# Fitting a nanobody to a HypC-family chaperone

A methionine on one of the target's helices lies at the centre of this site, offering a long, flexible, nonpolar side chain for a binder to pack against. The target is a bacterial hydrogenase formation chaperone of the HypC/HybG/HupF family, and the binder is a nanobody. None of the designs was made or assayed, so all structures and binding outcomes here are computed.

Target sequence: MCLAIPGKVLETHLDHEMRMAKVEFGGIIKRICLEYVPEAKIGDYVLVHVGFALAIVDEEEAKRIYEMLESMGGLEELNDPPESERPPTQTLWRRVEPSEAVSLP

Starting nanobody: DVQLVESGGGLVQPGGSLRLSCAASESIFSFSLMAWYRQGPGEQRELVAVIDLFGNTNYADSVKGRFTISRDNAKNMVYLLMSNLRPEDTAVYYCNRAGTDPWGQGTQVTVSS

Modelled complex:
């Protein structure tokens, strides 16, 4: 349903041994789990899906993605109430490896 | 600089199918978001489908359930499977990285009996 949304890491902290961040998305700040991108630092841009940062991208790419999402209405999740945005203890987001092409039926 | 080459277009009958391909000349891994656009006669270019690096997708309402975008990051390829084609799908189709320059030549899709 939702594309990954780029945001800027403003600060990081540990919560129950999980590395967490406050991430800014066009002026909206959300709490994001960094466990899948342990190298992420303050000032980095990260792609976020379902409360998890999944990759680090450079600032120019983040800007391009954000503008595209904005143009297609893909930022509506950022306006939802934040109470459901607590980082869940999710262990199963299956990443498609670069060598595993998505086949068309 | 990355070049994008679209292919797979052609003339098909209504109800037919086509699979478009988009080849990137260099690493596609720096692109987290790839898209297909189309431009019909006398129309502005419009977004059709988008896919991120993780395989999450979104589609224009006019093509939902008929078109499928996919990518093969190892081969630097993005695809658009078009099914149940209609005359209003006639357009030049472009593959692009987040709506920015450079644009490819596009590939013509014509749906006509």
């Amino acid at each position: 349903m939702c594309l990954a949304i780029p945001g800027k890491v403003l600060e990081t902290h540990l919560d129950h041994e999980m590395r967490m961040a406050k991430v800014e998305f066009g002026g909206i700040i959300k709490r994001i789990c960094l466990e899948y991108v342990p190298e992420a630092k303050i000032g980095d841009y990260v792609l976020v899906h379902v409360g998890f940062a999944l990759a680090i991208v450079d600032e120019e790419e983040a800007k391009r993605i954000y503008e595209m999402l904005e143009s297609m209405g893909g930022l509506e999740e950022l306006n939802d109430p934040p109470e459901s945005e607590r980082p869940p203890t999710q262990t199963l987001w299956r990443r498609v490896e670069p060598s595993e092409a998505v086949s068309l039926p | 600089d990355v070049q994008l080459v679209e292919s797979g277009g052609g003339l098909v009958q209504p109800g037919g199918s086509l699979r478009l391909s988009c080849a990137a000349s260099e690493s596609i891994f720096s692109f987290s978001l790839m898209a297909w656009y189309r431009q019909g006669p006398g129309e502005q270019r419009e977004l059709v489908a988008v896919i991120d690096l993780f395989g999450n997708t979104n589609y224009a309402d006019s093509v939902k359930g008929r078109f499928t975008i996919s990518r093969d990051n190892a081969k630097n390829m993005v695809y658009l499977l078009m099914s149940n084609l209609r005359p209003e799908d006639t357009a030049v189709y472009y593959c692009n990285r987040a709506g920015t320059d450079p644009w490819g030549q596009g590939t013509q899709v014509t749906v006509s009996s």

Numbering runs sequentially along each chain and follows no antibody scheme. The methionine is target M68, flanked by nonpolar I65, L69 and M72 and by charged E61 and R64. The target's N-terminal loop, M1 to A4, and its strand residues L47, H49 and L54 complete the main surface. Each trial altered the running best, at first the starting nanobody, and was compared with it. All substitutions are in the binder.

## 1. L33R

Binder L33, in CDR1, packed against target I65 and M68. With arginine there, the nanobody was predicted to bind worse, and the starting design was kept. The variant had no reliable pose, so its contacts could not be read. A charged group is costly to bury among nonpolar side chains, which is a plausible explanation.

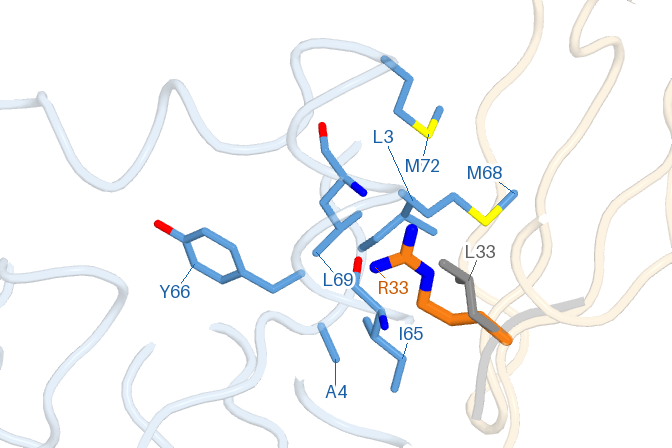
L33R overlaid on the earlier pose near target I65, M68 and L69, with the old side chain gray, the new one orange and target residues blue. Here and below, any dashes link polar atoms that lie close in one sampled model; a bond that most other predictions lack is treated as absent in the text.

## 2. D52R

In CDR2, D52 touched target L3 and hydrogen-bonded to the backbone of target A4. Arginine reduced predicted binding and was dropped. Again no dependable pose emerged. Aspartate is short and accepts hydrogen bonds, whereas arginine is long and donates them, so it probably could not take over the same role.

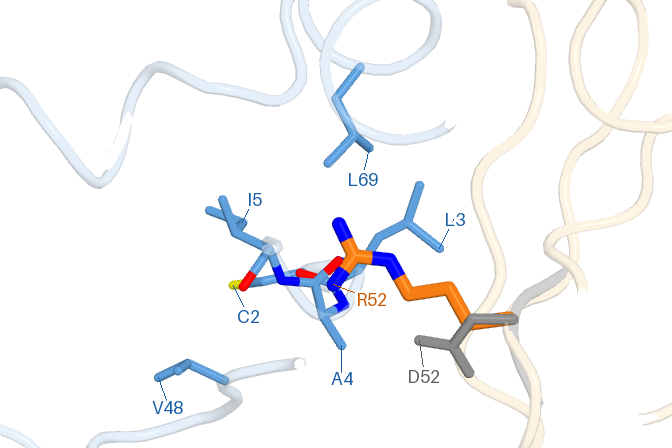
D52R overlaid on the earlier pose, beside target C2, L3 and A4.

## 3. G99R

G99, in CDR3, only grazed target M68. Predicted binding was essentially unchanged with arginine, and the starting design remained the running best. The new side chain just brushed target S71. It seems to have lain at the rim of the interface, where a long, charged group can stay in water at little cost or benefit.

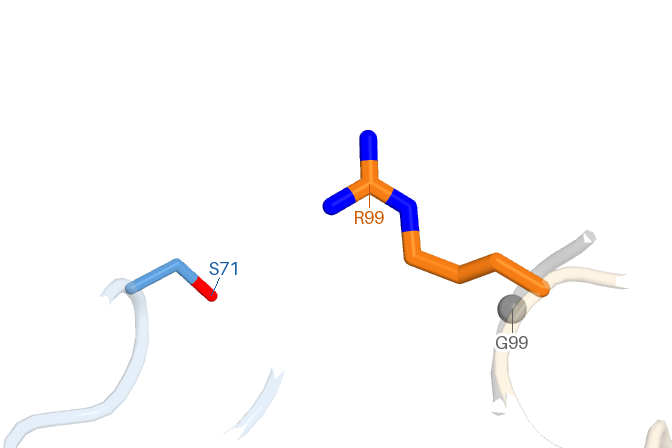
G99R with target S71.

## 4. F54H

The ring of F54, in CDR2, rested on target A4, L47 and L54. The modelled interaction got weaker with histidine, which was not retained. No trustworthy pose was available to inspect, but a more polar side chain may have been a poor partner for this nonpolar patch.

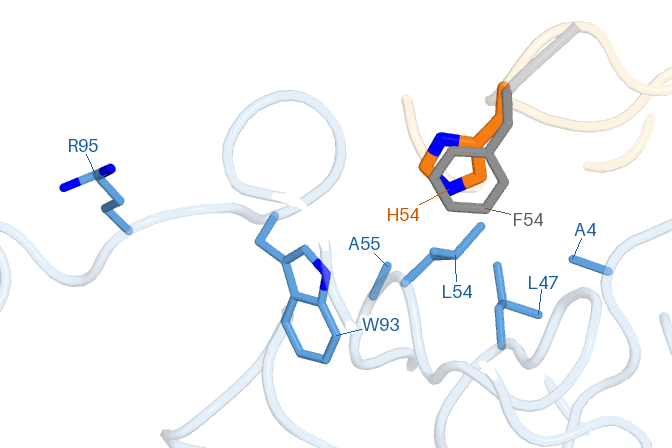
F54H near target A4, L47 and L54.

## 5. D52Y

This trial put tyrosine in place of the aspartate that met target L3 and the A4 backbone. The variant was predicted to bind worse and was discarded. Its placement on the target was uncertain. Since a charged and an aromatic replacement had both fared poorly, the position may need a short hydrogen-bond acceptor.

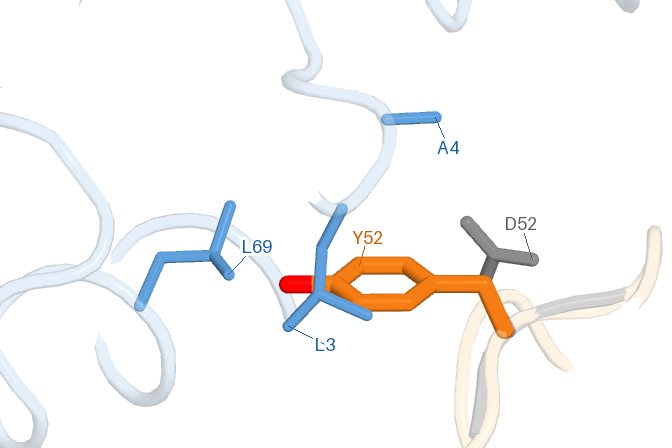
D52Y overlaid on the earlier pose, with target L3, A4 and L69.

## 6. L33Y

Tyrosine replaced the leucine lying against target I65 and M68. Predicted binding improved greatly, and this design became the running best.

Y33 kept those contacts, added target L3 and L69, and hydrogen-bonded to the A4 backbone. One side chain now linked the helix to the N-terminal loop. The likely advantage was that a ring could fill the nonpolar space while its hydroxyl found a polar partner. Elsewhere, binder D52 lost its packing on target L3 and binder F54 left target L47. Binder R97 also no longer sat close to target R64, perhaps easing repulsion between their positive charges.

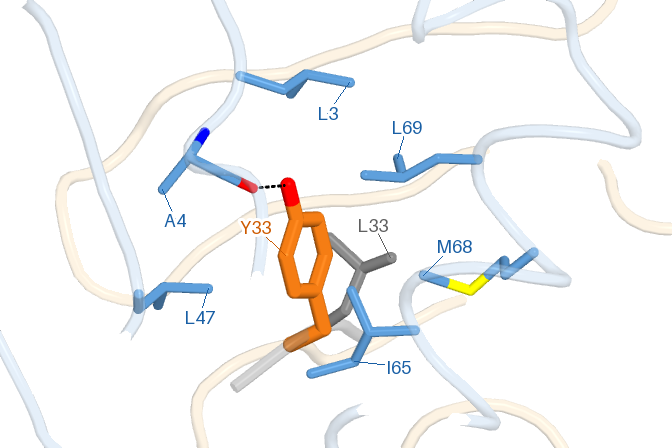
L33Y among target L3, A4, I65, M68 and L69.

## 7. S32A

In the running best, S32 of CDR1 hydrogen-bonded to target E61 through both its backbone and its side chain. The alanine variant was predicted to bind better and was carried forward. Only the backbone bond remained, so the contacts do not explain the gain. Possibly the hydroxyl's bond had not repaid the cost of removing it from water.

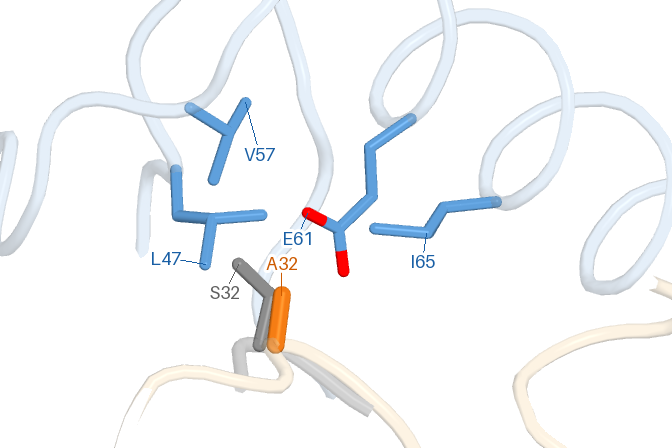
S32A with target L47, V57, E61 and I65.

## 8. F54V+T57K+N58K

All of these positions lie in CDR2. F54 packed on target A4 and L54, T57 skimmed M1 and L3, and N58 rested on L3. Together the substitutions strengthened the modelled interaction, and all were adopted.

V54 made only slight contact with target L54, and K57 remained as peripheral as the threonine had been. K58 kept L3 and extended to target M72, G73 and G74. Binder A32 lost its backbone bond to E61, and binder V50 lost contact with L3. Lysine can pack with its hydrocarbon stem while leaving its charge exposed, which may suit the end of this helix, but no single substitution can be credited. An aromatic ring at position 54 appeared dispensable in this combination.

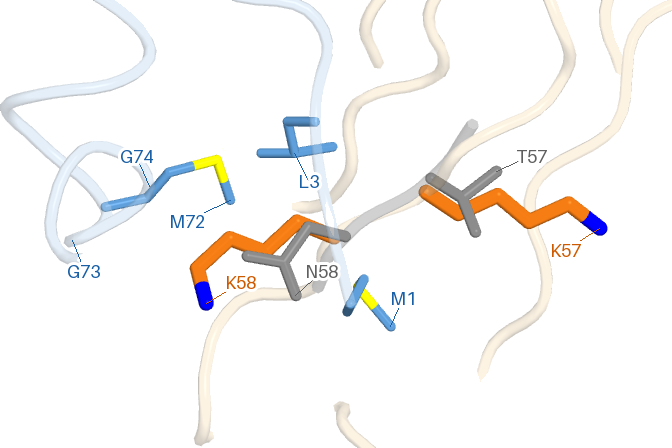
N58K and T57K near target M1, L3, M72, G73 and G74.

## 9. A98P

A98, in CDR3, packed on target M68. Proline reduced predicted binding, so alanine stayed. P98 still touched M68, leaving no obvious explanation in the contacts. Proline restricts the backbone and lacks an amide hydrogen, either of which could have disturbed the loop.

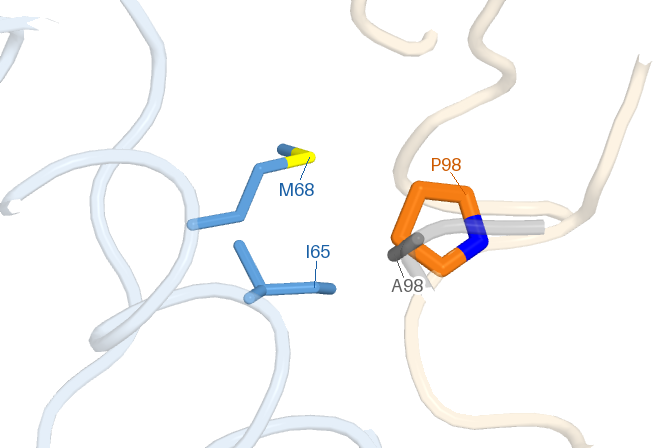
A98P beside target I65 and M68.

## 10. Y33H

Y33 now packed on target A4, I65, M68 and L69 and hydrogen-bonded to the A4 backbone. With histidine the design was predicted to bind worse, and tyrosine was retained.

H33 preserved the hydrogen bond and most of the packing, but touched target L47 and no longer L69. Binder V50 and D52 gained contact with L3, and binder A98 with R64. The hydrogen bond alone was apparently insufficient, and the smaller, more polar ring probably filled the space less well.

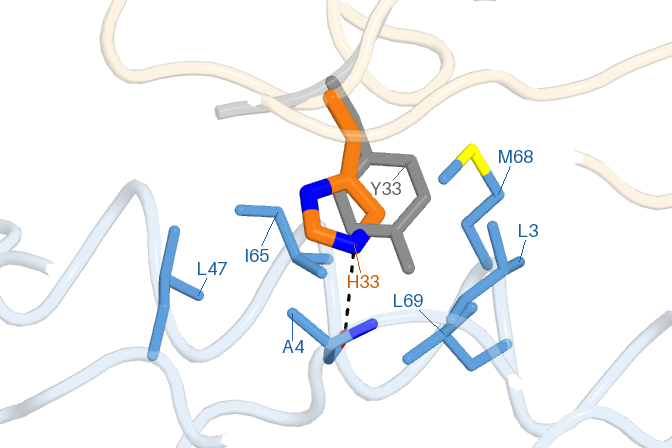
Y33H with target A4, L47, I65, M68 and L69.

## 11. F31Y+Y33F+T100G

F31 in CDR1 had no persistent target contact, Y33 bridged the A4 backbone and the helix, and T100 in CDR3 grazed target R64. The modelled interaction got weaker, and none of the substitutions was kept.

Y31 and G100 engaged the target as little as their predecessors. F33 packed on target L3, A4, L47, I65 and M68, but lacked the hydrogen bond and the L69 contact. Binder D52 shifted its packing from A4 to L3, and binder A98 gained I65. Removal of the tyrosine hydroxyl is a reasonable suspect, though this trial did not isolate it.

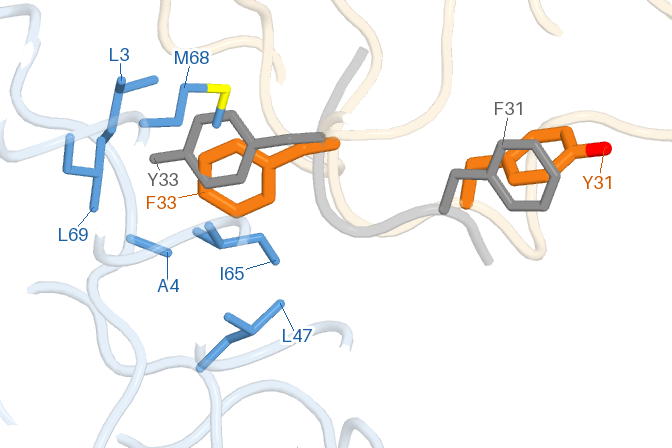
Y33F and F31Y, shown with target L3, A4, L47, I65, M68 and L69.

## 12. R97H+A98L

In CDR3, R97 formed a salt bridge with target E61, and A98 touched M68. Predicted binding fell with this pair, leaving the running best in place.

H97 made no lasting contact, while L98 spread over target R64, I65 and M68. Binder A32 regained its backbone bond to E61, binder V50 and Y33 picked up L3, and Y33 lost L69. The added packing may have failed to compensate for the salt bridge, or leucine may itself have displaced its neighbours.

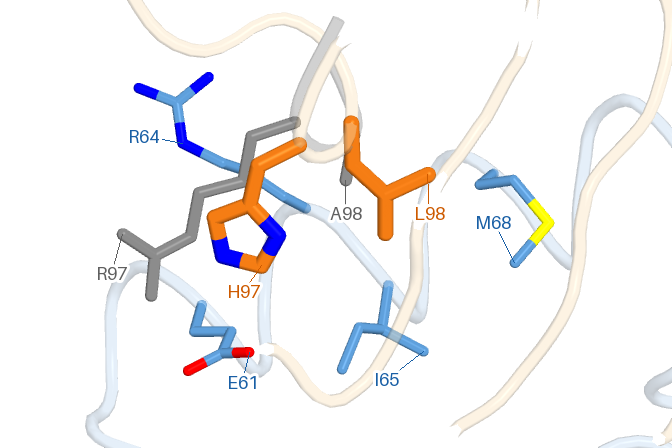
A98L and R97H with target E61, R64, I65 and M68.

## 13. A35Y

A35, at the end of CDR1, lightly touched target M68. The tyrosine variant was predicted to bind far worse and was set aside.

Y35 did pack on M68, but binder A98 lost that contact, and binder Y33 lost its packing on A4 and L69. Y33 and D52 gained target L3, and A98 formed a backbone hydrogen bond to R64. The bulky ring probably wedged into an already well-filled region, gaining a contact of its own while spoiling the surrounding fit.

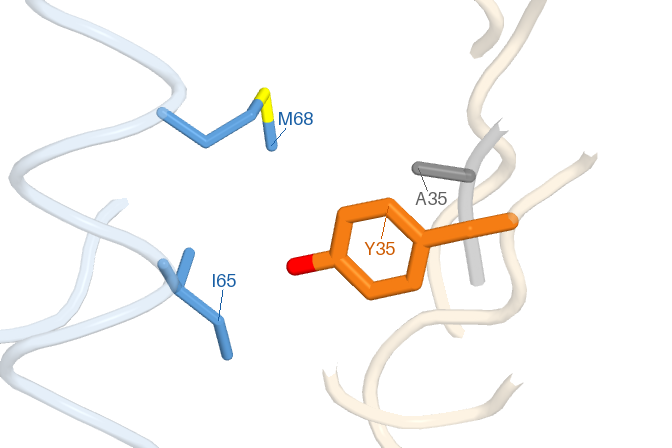
A35Y next to target I65 and M68.

## 14. A32E+R97N+G99Y

A32 lay against target L47, R97 paired with E61, and G99 brushed R64. Predicted binding dropped sharply, and the running best stood. The variant could not be placed with confidence. Adding a negative charge near target E61 while removing its positive partner could well be unfavourable, although the tyrosine may also have contributed.

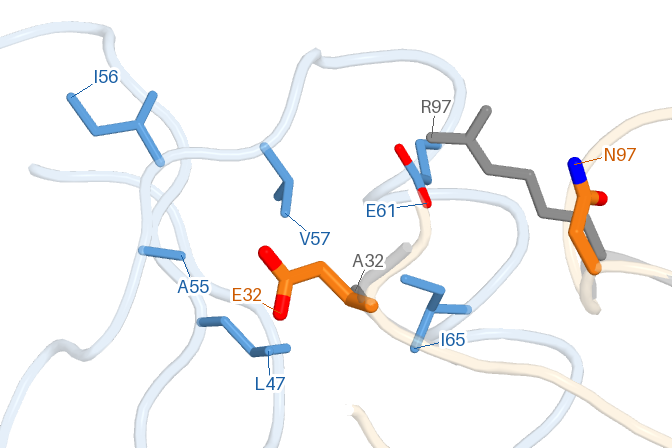
A32E and R97N overlaid on the earlier pose, near target L47, V57, E61 and I65.

## 15. Y33W+Y59M

Y33 spanned target A4, I65, M68 and L69, while Y59 in CDR2 made only glancing contact with M72. The modelled interaction weakened, so both tyrosines stayed.

W33 kept the packing and the A4 hydrogen bond and added target L3 and L47, while M59 remained marginal. Binder F31 gained target A55, D52 gained L3, and V54 gained H49. However, binder A32 lost L47, and K58 lost L3 and G73. The larger ring may have shifted the binder, but the effect of Y59M cannot be separated. A longer list of contacts did not guarantee a better prediction.

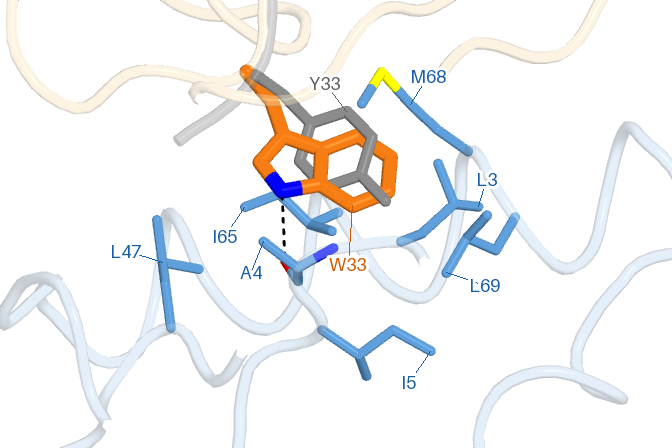
Y33W with target L3, A4, L47, I65, M68 and L69, the old binder overlaid on the new pose.

## 16. Y33R+D52E

Binder Y33 and D52 both packed on target A4 and hydrogen-bonded to its backbone. Replacing them together greatly reduced predicted binding, and the pair was rejected. No reliable pose resulted. Arginine presumably met the same nonpolar surroundings as in trial 1, and glutamate, despite keeping the negative charge, may have been too long.

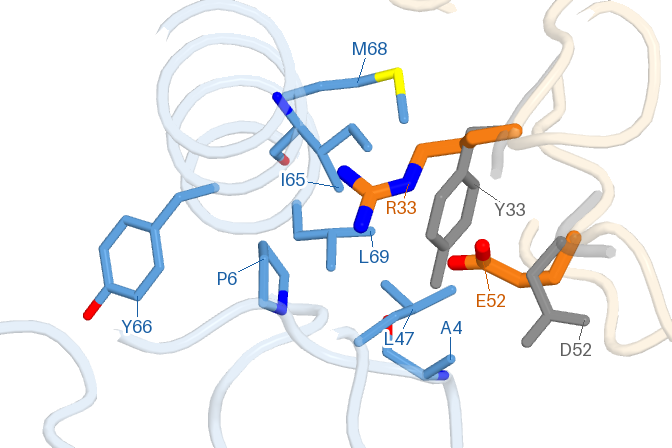
Y33R and D52E overlaid on the earlier pose, with target A4, I65, M68 and L69.

## 17. K57R+T100A

K57 skimmed target M1 and L3, and T100 lightly touched target R64. This design was predicted to bind better and became the running best. R57 stayed on the periphery, while A100 packed on R64. The smaller side chain may have let CDR3 settle against the helix, but the gain belongs to the pair.

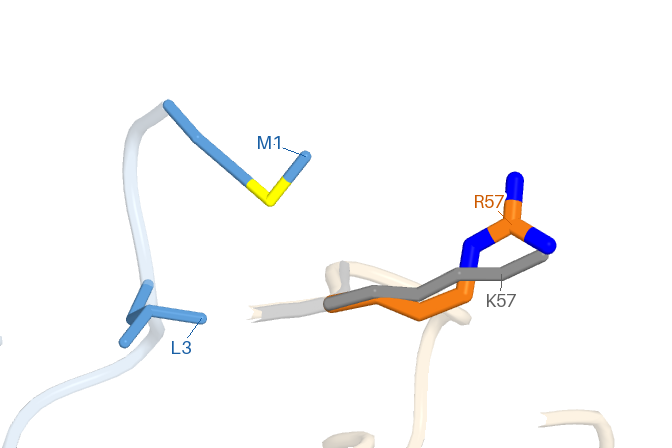
K57R beside target M1 and L3.

## The final design

The design from trial 17 was the best overall and was predicted to bind far better than the start, with a confidently modelled interface. It carried S32A+L33Y+F54V+T57R+N58K+T100A.

Final nanobody: DVQLVESGGGLVQPGGSLRLSCAASESIFSFAYMAWYRQGPGEQRELVAVIDLVGNRKYADSVKGRFTISRDNAKNMVYLLMSNLRPEDTAVYYCNRAGADPWGQGTQVTVSS

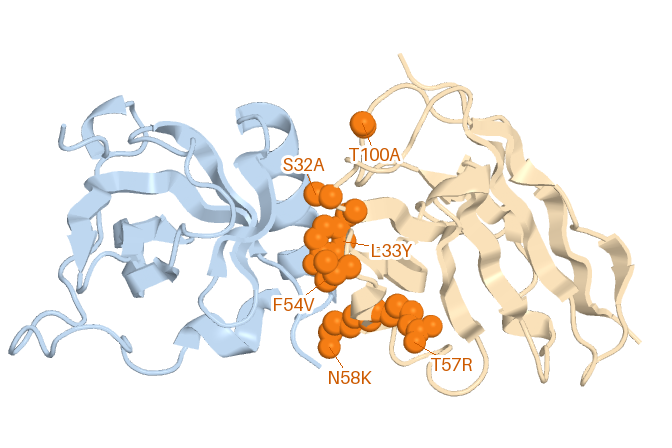
The final complex, with the target pale blue, the binder pale orange and side chains that differ from the start as orange spheres.

## What this target wants from a binder

The predictions favour nonpolar cover for the helix around target M68, joined to hydrogen bonds with the N-terminal backbone. Tyrosine at binder position 33 provided both, and no design with another residue there matched it. Binder L47, V50 and A98 completed the packing on M68, with L47 and V50 also covering M72.

On the polar side, the models favour keeping the short D52 at the target's A4 backbone and R97 opposite E61. Binder N56 hydrogen-bonded to the C2 backbone and H49, though it was never varied. Alanine was preferred to serine at position 32. V54, R57, K58 and A100 belonged to improved combinations, so their individual worth remains uncertain.

The predictions argue against arginine at 33, longer side chains at 52, histidine at 54, proline at 98 and, especially, a bulky ring at 35. Added size was favoured where it reached new surface while preserving the fit around M68 and A4.